The target is a type II toxin-antitoxin system mRNA interferase toxin of the RelE/StbE family, from Verrucomicrobiota.

Target sequence: MSQATEIYSREFDSVFLKLPPRIRELVEAKIRDLGSHLADFPHRRLKGRSEYRLRAGDYRIIYEFDRARNILYLIAIGHRREVYR

Starting nanobody, numbered sequentially along the chain like the target: EVQLQASGGGLVQAGGSLRLSCAASGRTSSIYAAAWFRQAPGKEREFVTAINWDNGITSYTDSVKGRFTISRDNAKNTVYLEMNSLKPEDTAVYYCATSSYWPGRGGWLDEFYDYWGQGTQVTVSS

Predicted starting complex, target first:
């Protein structure tokens, strides 16, 4: 299965680019893994929303995806206590 | 909604230069990426270059690297394409486009761009 095309919102980048390098590497690895098997990934949908959640340590990545086009939309990222506010 | 107006096209001899402009109006605060695409007669529209609106990071298709330069002026809500060393193969309608996303590794796909200008014709004679 081919790697999904990743696209990033301004909101996602505003947090991601300021993360410590070790956390950025963890986040990148989690996103790459998700995108390597987008169709088979056990996606966890946010209750009452169209978006999904991916865990990376204490951080949560909010995303959407288009399975047919193999596209991964990175919507937001934040600390687990704050990203849902 | 973002409205885009591309201009600056024309007829130029091979080896010549042109500068395209694309003025954005409307909800311009939503712009996170701007790009130029081009479409030659009988061909599919293809990616040329993109710029991140906030940090200025650029991406170029291989055939234009070293010859074309994308830039933006956030105060004027305008993106530019400076084209040097033009070749007949560069002949196309050039379209500007914007997105509320930065496309990362996949920036070459036109489906990621939300708003499009009407295009401006560039013709390079041999």
């Amino acid at each position: 299965m081919s790697q999904a095309t990743e696209i990033y919102s301004r909101e996602f980048d505003s947090v991601f680019l300021k993360l410590p390098p070790r956390i950025r590497e963890l986040v990148e690895a989690k996103i790459r893994d998700l995108g390597s098997h987008l169709a088979d990934f056990p996606h966890r949908r946010l209750k009452g929303r169209s978006e999904y959640r991916l865990r990376a340590g204490d951080y949560r990545i909010i995303y959407e995806f288009d399975r047919a086009r193999n596209i991964l939309y990175l919507i937001a990222i934040g600390h687990r206590r704050e990203v849902y506010r | 909604e973002v409205q885009l107006q591309a201009s600056g096209g024309g007829l130029v001899q091979a080896g010549g230069s042109l500068r395209l402009s694309c003025a954005a109006s409307g909800r311009t605060s939503s712009i996170y990426a701007a790009a130029w695409f081009r479409q030659a007669p009988g061909k599919e529209r293809e990616f040329v270059t993109a710029i991140n609106w906030d940090n200025g990071i650029t991406s170029y298709t291989d055939s234009v690297k070293g010859r074309f330069t994308i830039s933006r002026d956030n105060a004027k809500n305008t993106v530019y394409l400076e084209m040097n060393s033009l070749k007949p193969e560069d002949t196309a309608v050039y379209y500007c486009a914007t997105s509320s996303y930065w496309p990362g590794r996949g920036g070459w796909l036109d489906e990621f761009y939300d708003y499009w200008g009407q295009g401006t014709q560039v013709t390079v004679s041999s």

All structures and outcomes here are computed, with edits judged by interface scores and nothing measured in an experiment.

What does G104R do in the binder's CDR3? Predicted affinity rises. The glycine only grazes target E6 and Y8, whereas the arginine packs against Y8 and forms a salt bridge with the helix residue D13. Its long chain and positive tip probably suit an aromatic ring with an acid nearby. Binder P103 also settles against target I7, and this design becomes the reference.

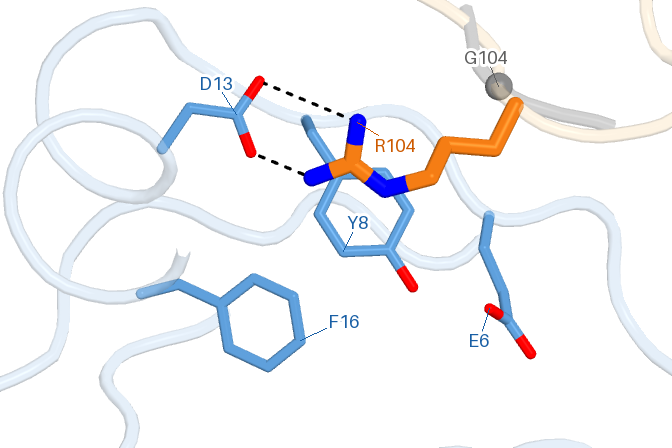
G104R beside target E6, Y8, D13 and F16, with the old side chain gray, the new one orange and the target's residues blue. Only one of the repeated predictions is pictured each time, with dashes for its possible hydrogen bonds; some don't hold up in repeat predictions, and the text doesn't count them.

How does D54W/W102F fare? It is far inferior by the score and is dropped. In the reference, D54 of CDR2 forms a salt bridge with target R10, and W102 of CDR3 makes a backbone hydrogen bond with target Y8. The variant cannot be placed reliably on the target. Losing the acid may matter, but this round cannot separate the edits.

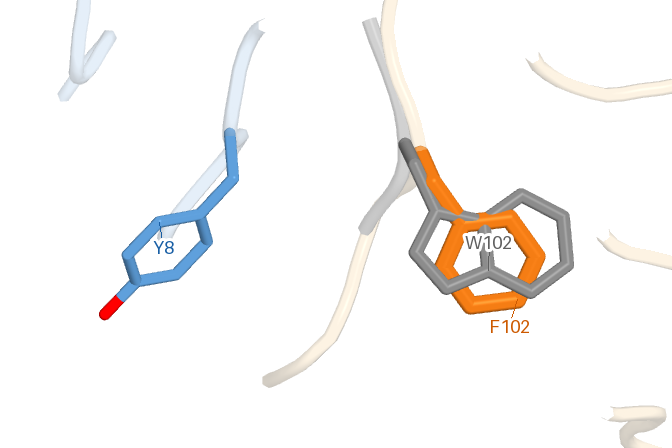
W102F next to target Y8.

What happens with R104Y? Predicted affinity falls sharply, and the arginine stays. Tyrosine could in principle lie against target Y8, but it has no positive charge to offer D13, and no dependable binding arrangement emerges. The missing charge, the rigid ring or both could be responsible.

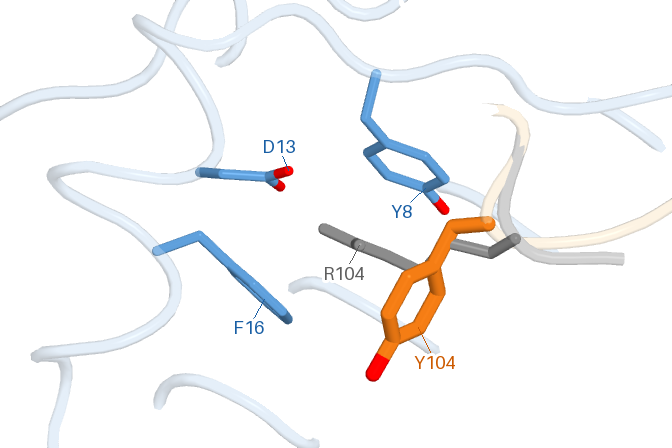
R104Y with target Y8, D13 and F16.

What comes of S30A/G107P? The pair is superior by the score and enters the reference. Position 30 in CDR1 only brushes target R10, as serine or as alanine. In CDR3, P107 packs against target T5, which the glycine hardly reached. Proline adds nonpolar surface and may stiffen the loop, though neither edit is tested alone.

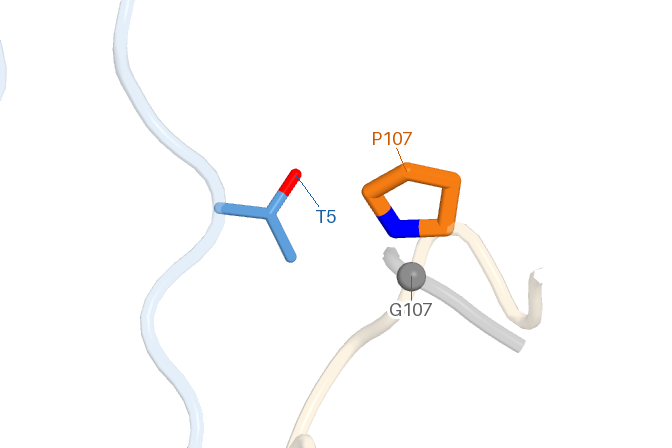
G107P beside target T5.

How does R104Y behave in this reference, as part of W53P/R104Y? The variant is far inferior by the score and is set aside. W53 in CDR2 has only a glancing contact with target R10, while R104 now packs on target Y8 and F16 and pairs with D13. The edited binder has no trustworthy placement. Since R104Y did this alone earlier, we learn little about the proline.

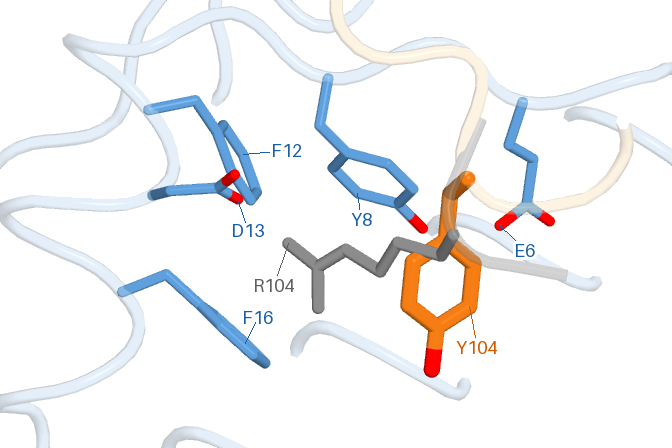
R104Y among target E6, Y8, F12, D13 and F16.

What is the effect of Y101L in CDR3? Predicted affinity falls a long way, so the reference keeps its tyrosine. Y101 packs against target I7, Y8, S9 and Y73, and leucine retains all but Y8. The smaller side chain may fill this site less well in the present loop, although so modest a change in contacts hardly explains so large a drop.

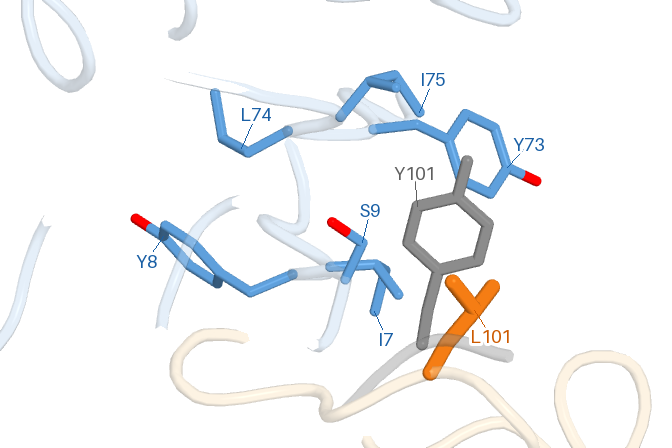
Y101L with target I7, Y8, S9, Y73, L74 and I75.

And E111D, which shortens a CDR3 acid by one carbon? It is far inferior by the score and is not kept. In the current model E111 packs against target R69, while D111 both packs there and forms a salt bridge. The contacts do not explain the loss, and they show that gaining a salt bridge need not improve a design.

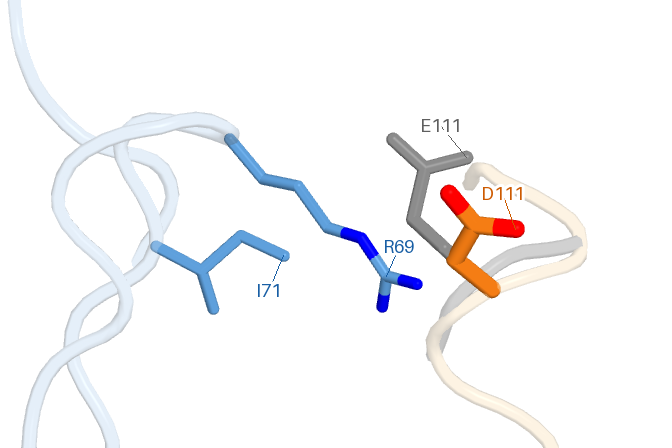
E111D near target R69 and I71.

Where does R104L/F112V take us? Predicted affinity falls, leaving the reference as it is. L104 still packs on target Y8 but loses F16 and the salt bridge to D13. Further along CDR3, F112 covers target T5, I7 and I71, whereas valine reaches only I7. Either the lost charge pair or the reduced nonpolar cover could account for the result.

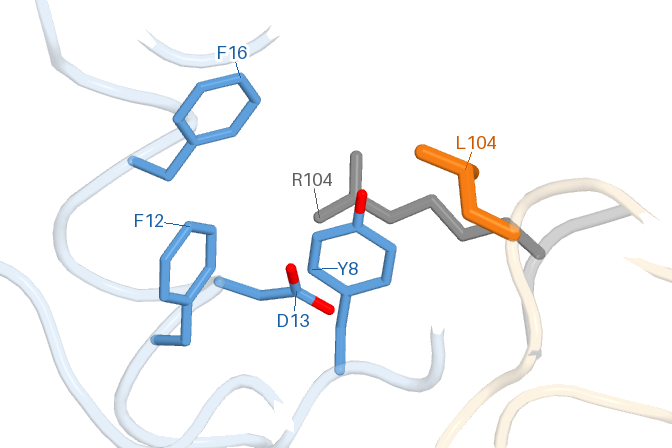
R104L with target Y8, F12, D13 and F16.

What does I31Q/Y32Q do in CDR1? By the score it is far inferior, and it is discarded. The backbone of I31 hydrogen-bonds to target R10, while Y32 packs along target S9, R10 and D13 and hydrogen-bonds to D13. With the glutamines, the complex cannot be modelled with confidence. Flexible amides may be poor substitutes for that ring and its branched neighbour, but their separate effects are unknown.

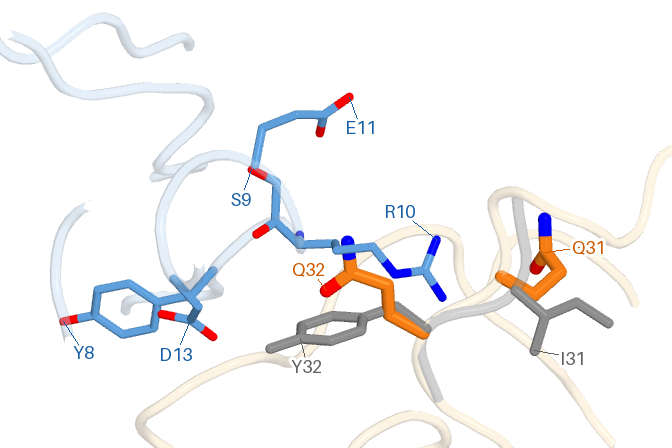
I31Q/Y32Q laid onto the earlier design's pose, with target Y8, S9, R10, E11 and D13.

How does Y101L/W102Q compare with the reference? Predicted affinity falls steeply, and neither edit is taken up. The original residues supply packing on target I7, Y8, S9 and Y73 and the backbone bond to Y8, but the variant yields no reliable complex. Y101L alone still had a defined interface, which suggests that replacing the tryptophan adds damage of its own.

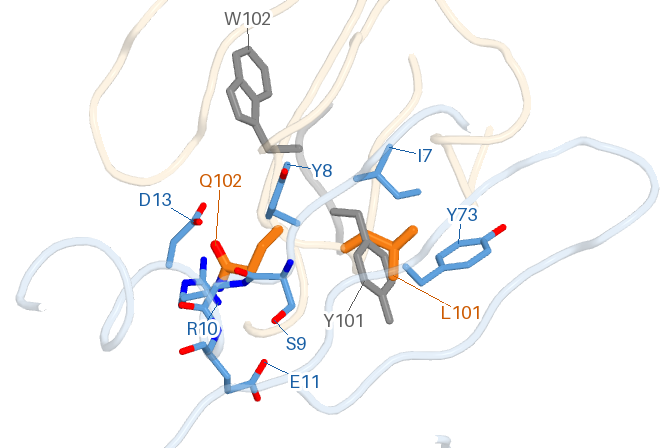
Y101L/W102Q laid onto the earlier design's pose, with target I7, Y8, S9, R10, D13 and Y73.

What about W102V by itself? It is far inferior by the score, so tryptophan remains. W102 bonds to target Y8 through its backbone, which valine could also do, yet the variant finds no convincing placement. Phenylalanine and glutamine, each with another edit, ended the same way. Perhaps the large indole ring supports the shape of CDR3, something its target contacts cannot tell us.

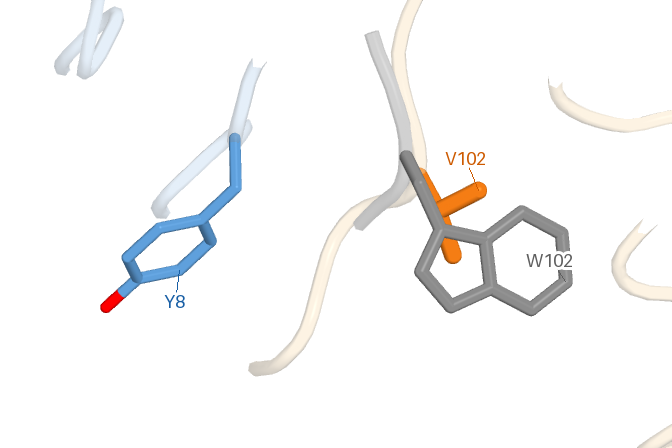
W102V next to target Y8.

What follows from Y32F/P103A? A large fall in predicted affinity, and the reference stands. Phenylalanine keeps the ring that lies along target S9, R10 and D13, but lacks the hydroxyl that can bond to D13. P103 only skims target E6 and I7. The variant's position on the target is uncertain, and while the missing hydroxyl is a plausible cause, the alanine may contribute.

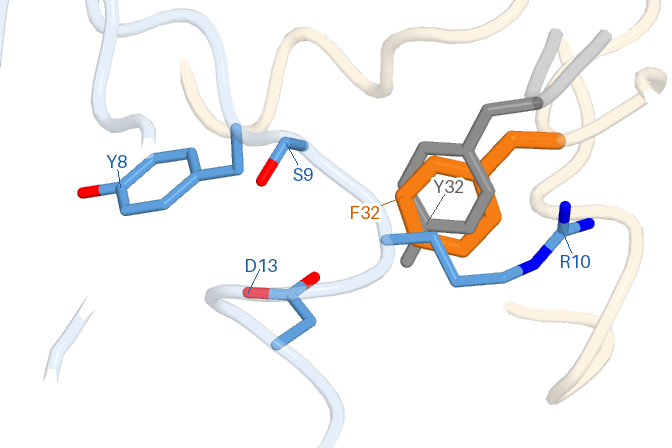
Y32F with target Y8, S9, R10 and D13.

How does Y32E/R104W turn out? This pair is far inferior by the score and goes no further. Binder Y32 and R104 both engage target D13, by hydrogen bond and salt bridge respectively. The edits remove the positive charge and put an acid where it might repel D13, which could explain why no credible complex is predicted. Neither can be blamed individually.

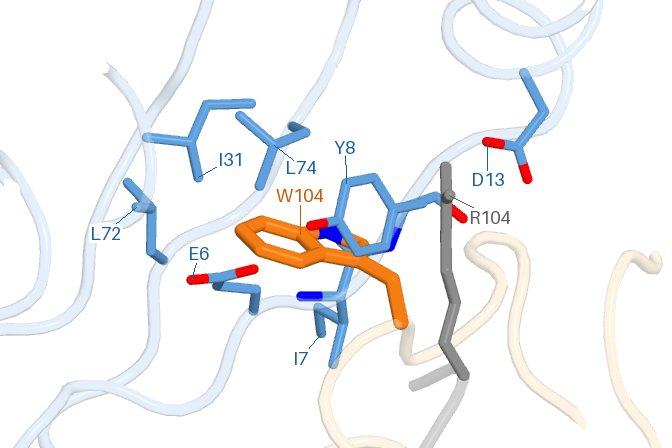
R104W laid onto the earlier design's pose, with target E6, I7, Y8, D13, I31, L72 and L74.

What does P103V bring to CDR3? Predicted affinity rises, and valine joins the reference. Where proline made slight contact with target E6 and I7, valine packs against I7. Binder R104 and R105 also gain backbone-to-backbone hydrogen bonds with target E6, and binder Y101 picks up target I75. A branched, strand-favoring residue probably helps the loop line up along the target's strand. Alanine also frees the backbone from proline's ring and fared poorly, though alongside Y32F.

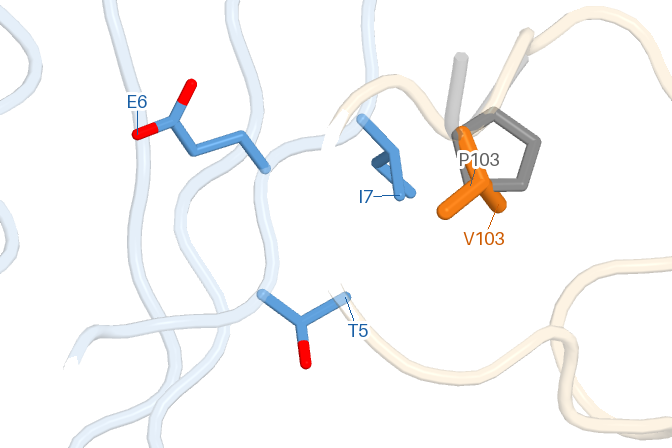
P103V beside target T5, E6 and I7.

What happens when Y101L returns in A33S/Y101L? The pair is superior by the score and becomes the reference. Position 33 in CDR1 has no lasting contact with the target before or after. L101 packs on target I7, S9 and Y73, giving up Y8 and I75, so the contacts do not explain the gain. Y101L alone was costly earlier, but now it comes with S33 and V103. Its effect may depend on either, and this round cannot say which.

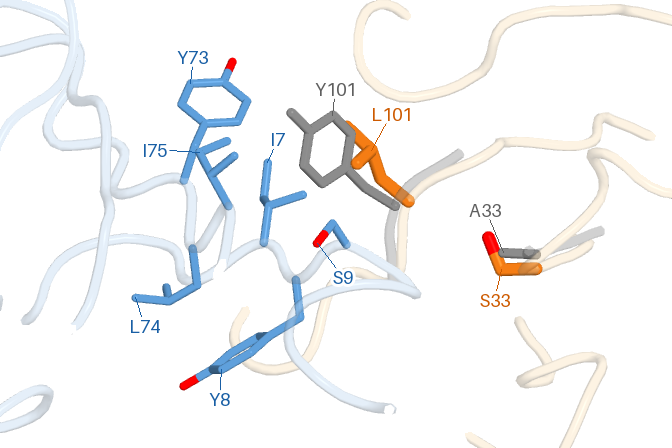
A33S/Y101L with target I7, Y8, S9, Y73, L74 and I75.

How does S29D/L109P perform? Predicted affinity falls, and both edits are left behind. In CDR1, D29 preserves the serine's backbone hydrogen bond to target R10 without adding a salt bridge. In CDR3, proline loses the faint contact that L109 has with target R69. These small differences leave the cause unclear, though the proline might strain the loop.

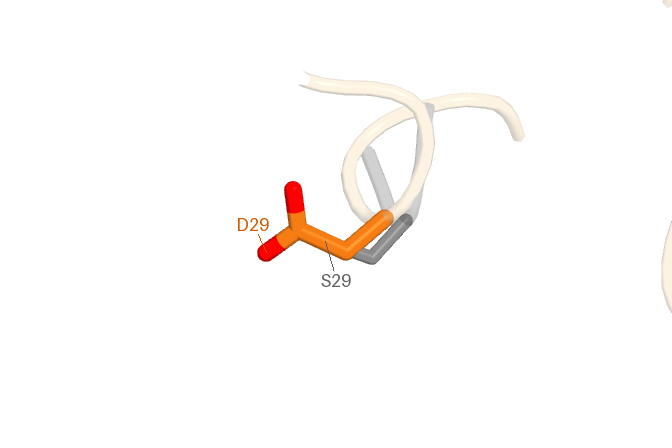
S29D, with no target residue close enough to be drawn.

What do we get from A30V/R105P? Predicted affinity is about unchanged, and the reference is retained. V30, like alanine, just grazes target R10. R105 in CDR3 packs on target Q3 and E6, with both a salt bridge and a backbone hydrogen bond to E6, and proline keeps none of this. Binder L101 gains packing on target Y8, and binder E111 on target R69, which may offset the loss.

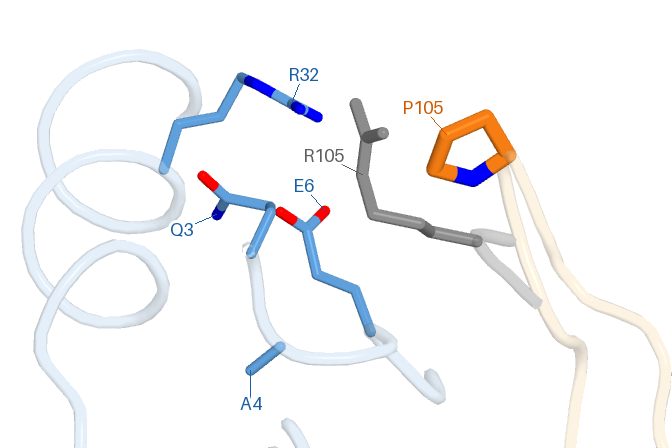
R105P with target Q3, A4, E6 and R32.

What is the result of N55G/G106F? It is far inferior by the score and is not adopted. N55 in CDR2 lightly touches target L17, while G106 in CDR3 hydrogen-bonds through its backbone to target T5. The variant has no dependable placement. A bulky ring may not fit where glycine approaches the strand so closely, although N55G could also be at fault.

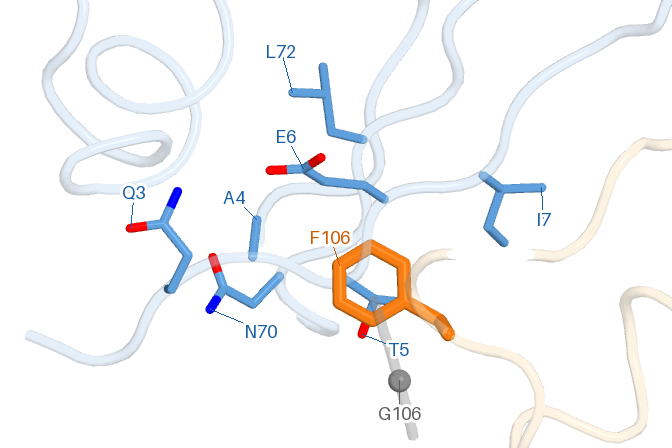
G106F laid onto the earlier design's pose, with target Q3, A4, T5, E6, I7, N70 and L72.

The best design overall carries S30A/A33S/Y101L/P103V/G104R/G107P. It is far superior to the start by the score, and its interface is predicted with confidence.

Final sequence: EVQLQASGGGLVQAGGSLRLSCAASGRTSAIYSAAWFRQAPGKEREFVTAINWDNGITSYTDSVKGRFTISRDNAKNTVYLEMNSLKPEDTAVYYCATSSLWVRRGPWLDEFYDYWGQGTQVTVSS

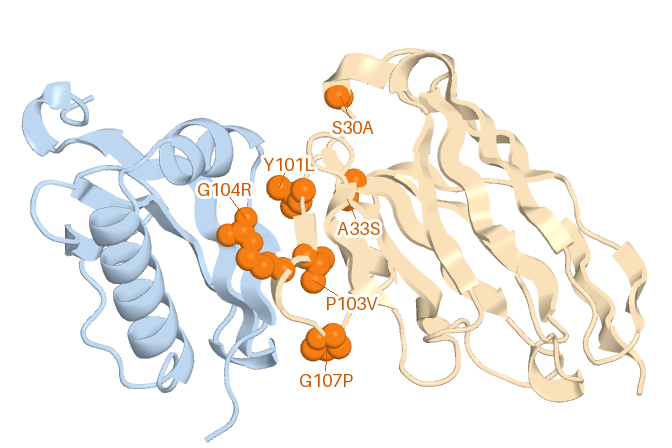
The whole final complex, with the target pale blue, the binder pale orange and side chains that differ from the start as orange spheres.

So what does this target want from a binder? The predictions favor a CDR3 that runs along the target's T5 to Y8 strand, making backbone hydrogen bonds from binder positions 102, 104, 105 and 106. They favor tryptophan at 102, valine at 103 against target I7, and arginine at 104 to reach across target Y8 to D13. Glycine at 106 and phenylalanine at 112, over target T5, I7 and I71, also look worth keeping. Position 101 carries nonpolar packing on target I7, S9 and Y73, with leucine favored only in the design containing S33 and V103.

On the target's helix, the models keep binder Y32 bonded to D13, while target R10 is held by the acid of binder D54 and the backbones of S29 and I31. Glutamate is preferred to aspartate at 111, facing target R69. Binder R105 appears more negotiable despite its many contacts.

The predictions argue against replacing W102 or putting an uncharged residue in place of R104. They also discourage losing Y32, shrinking F112 or adding bulk at 106, though that evidence comes only from paired edits.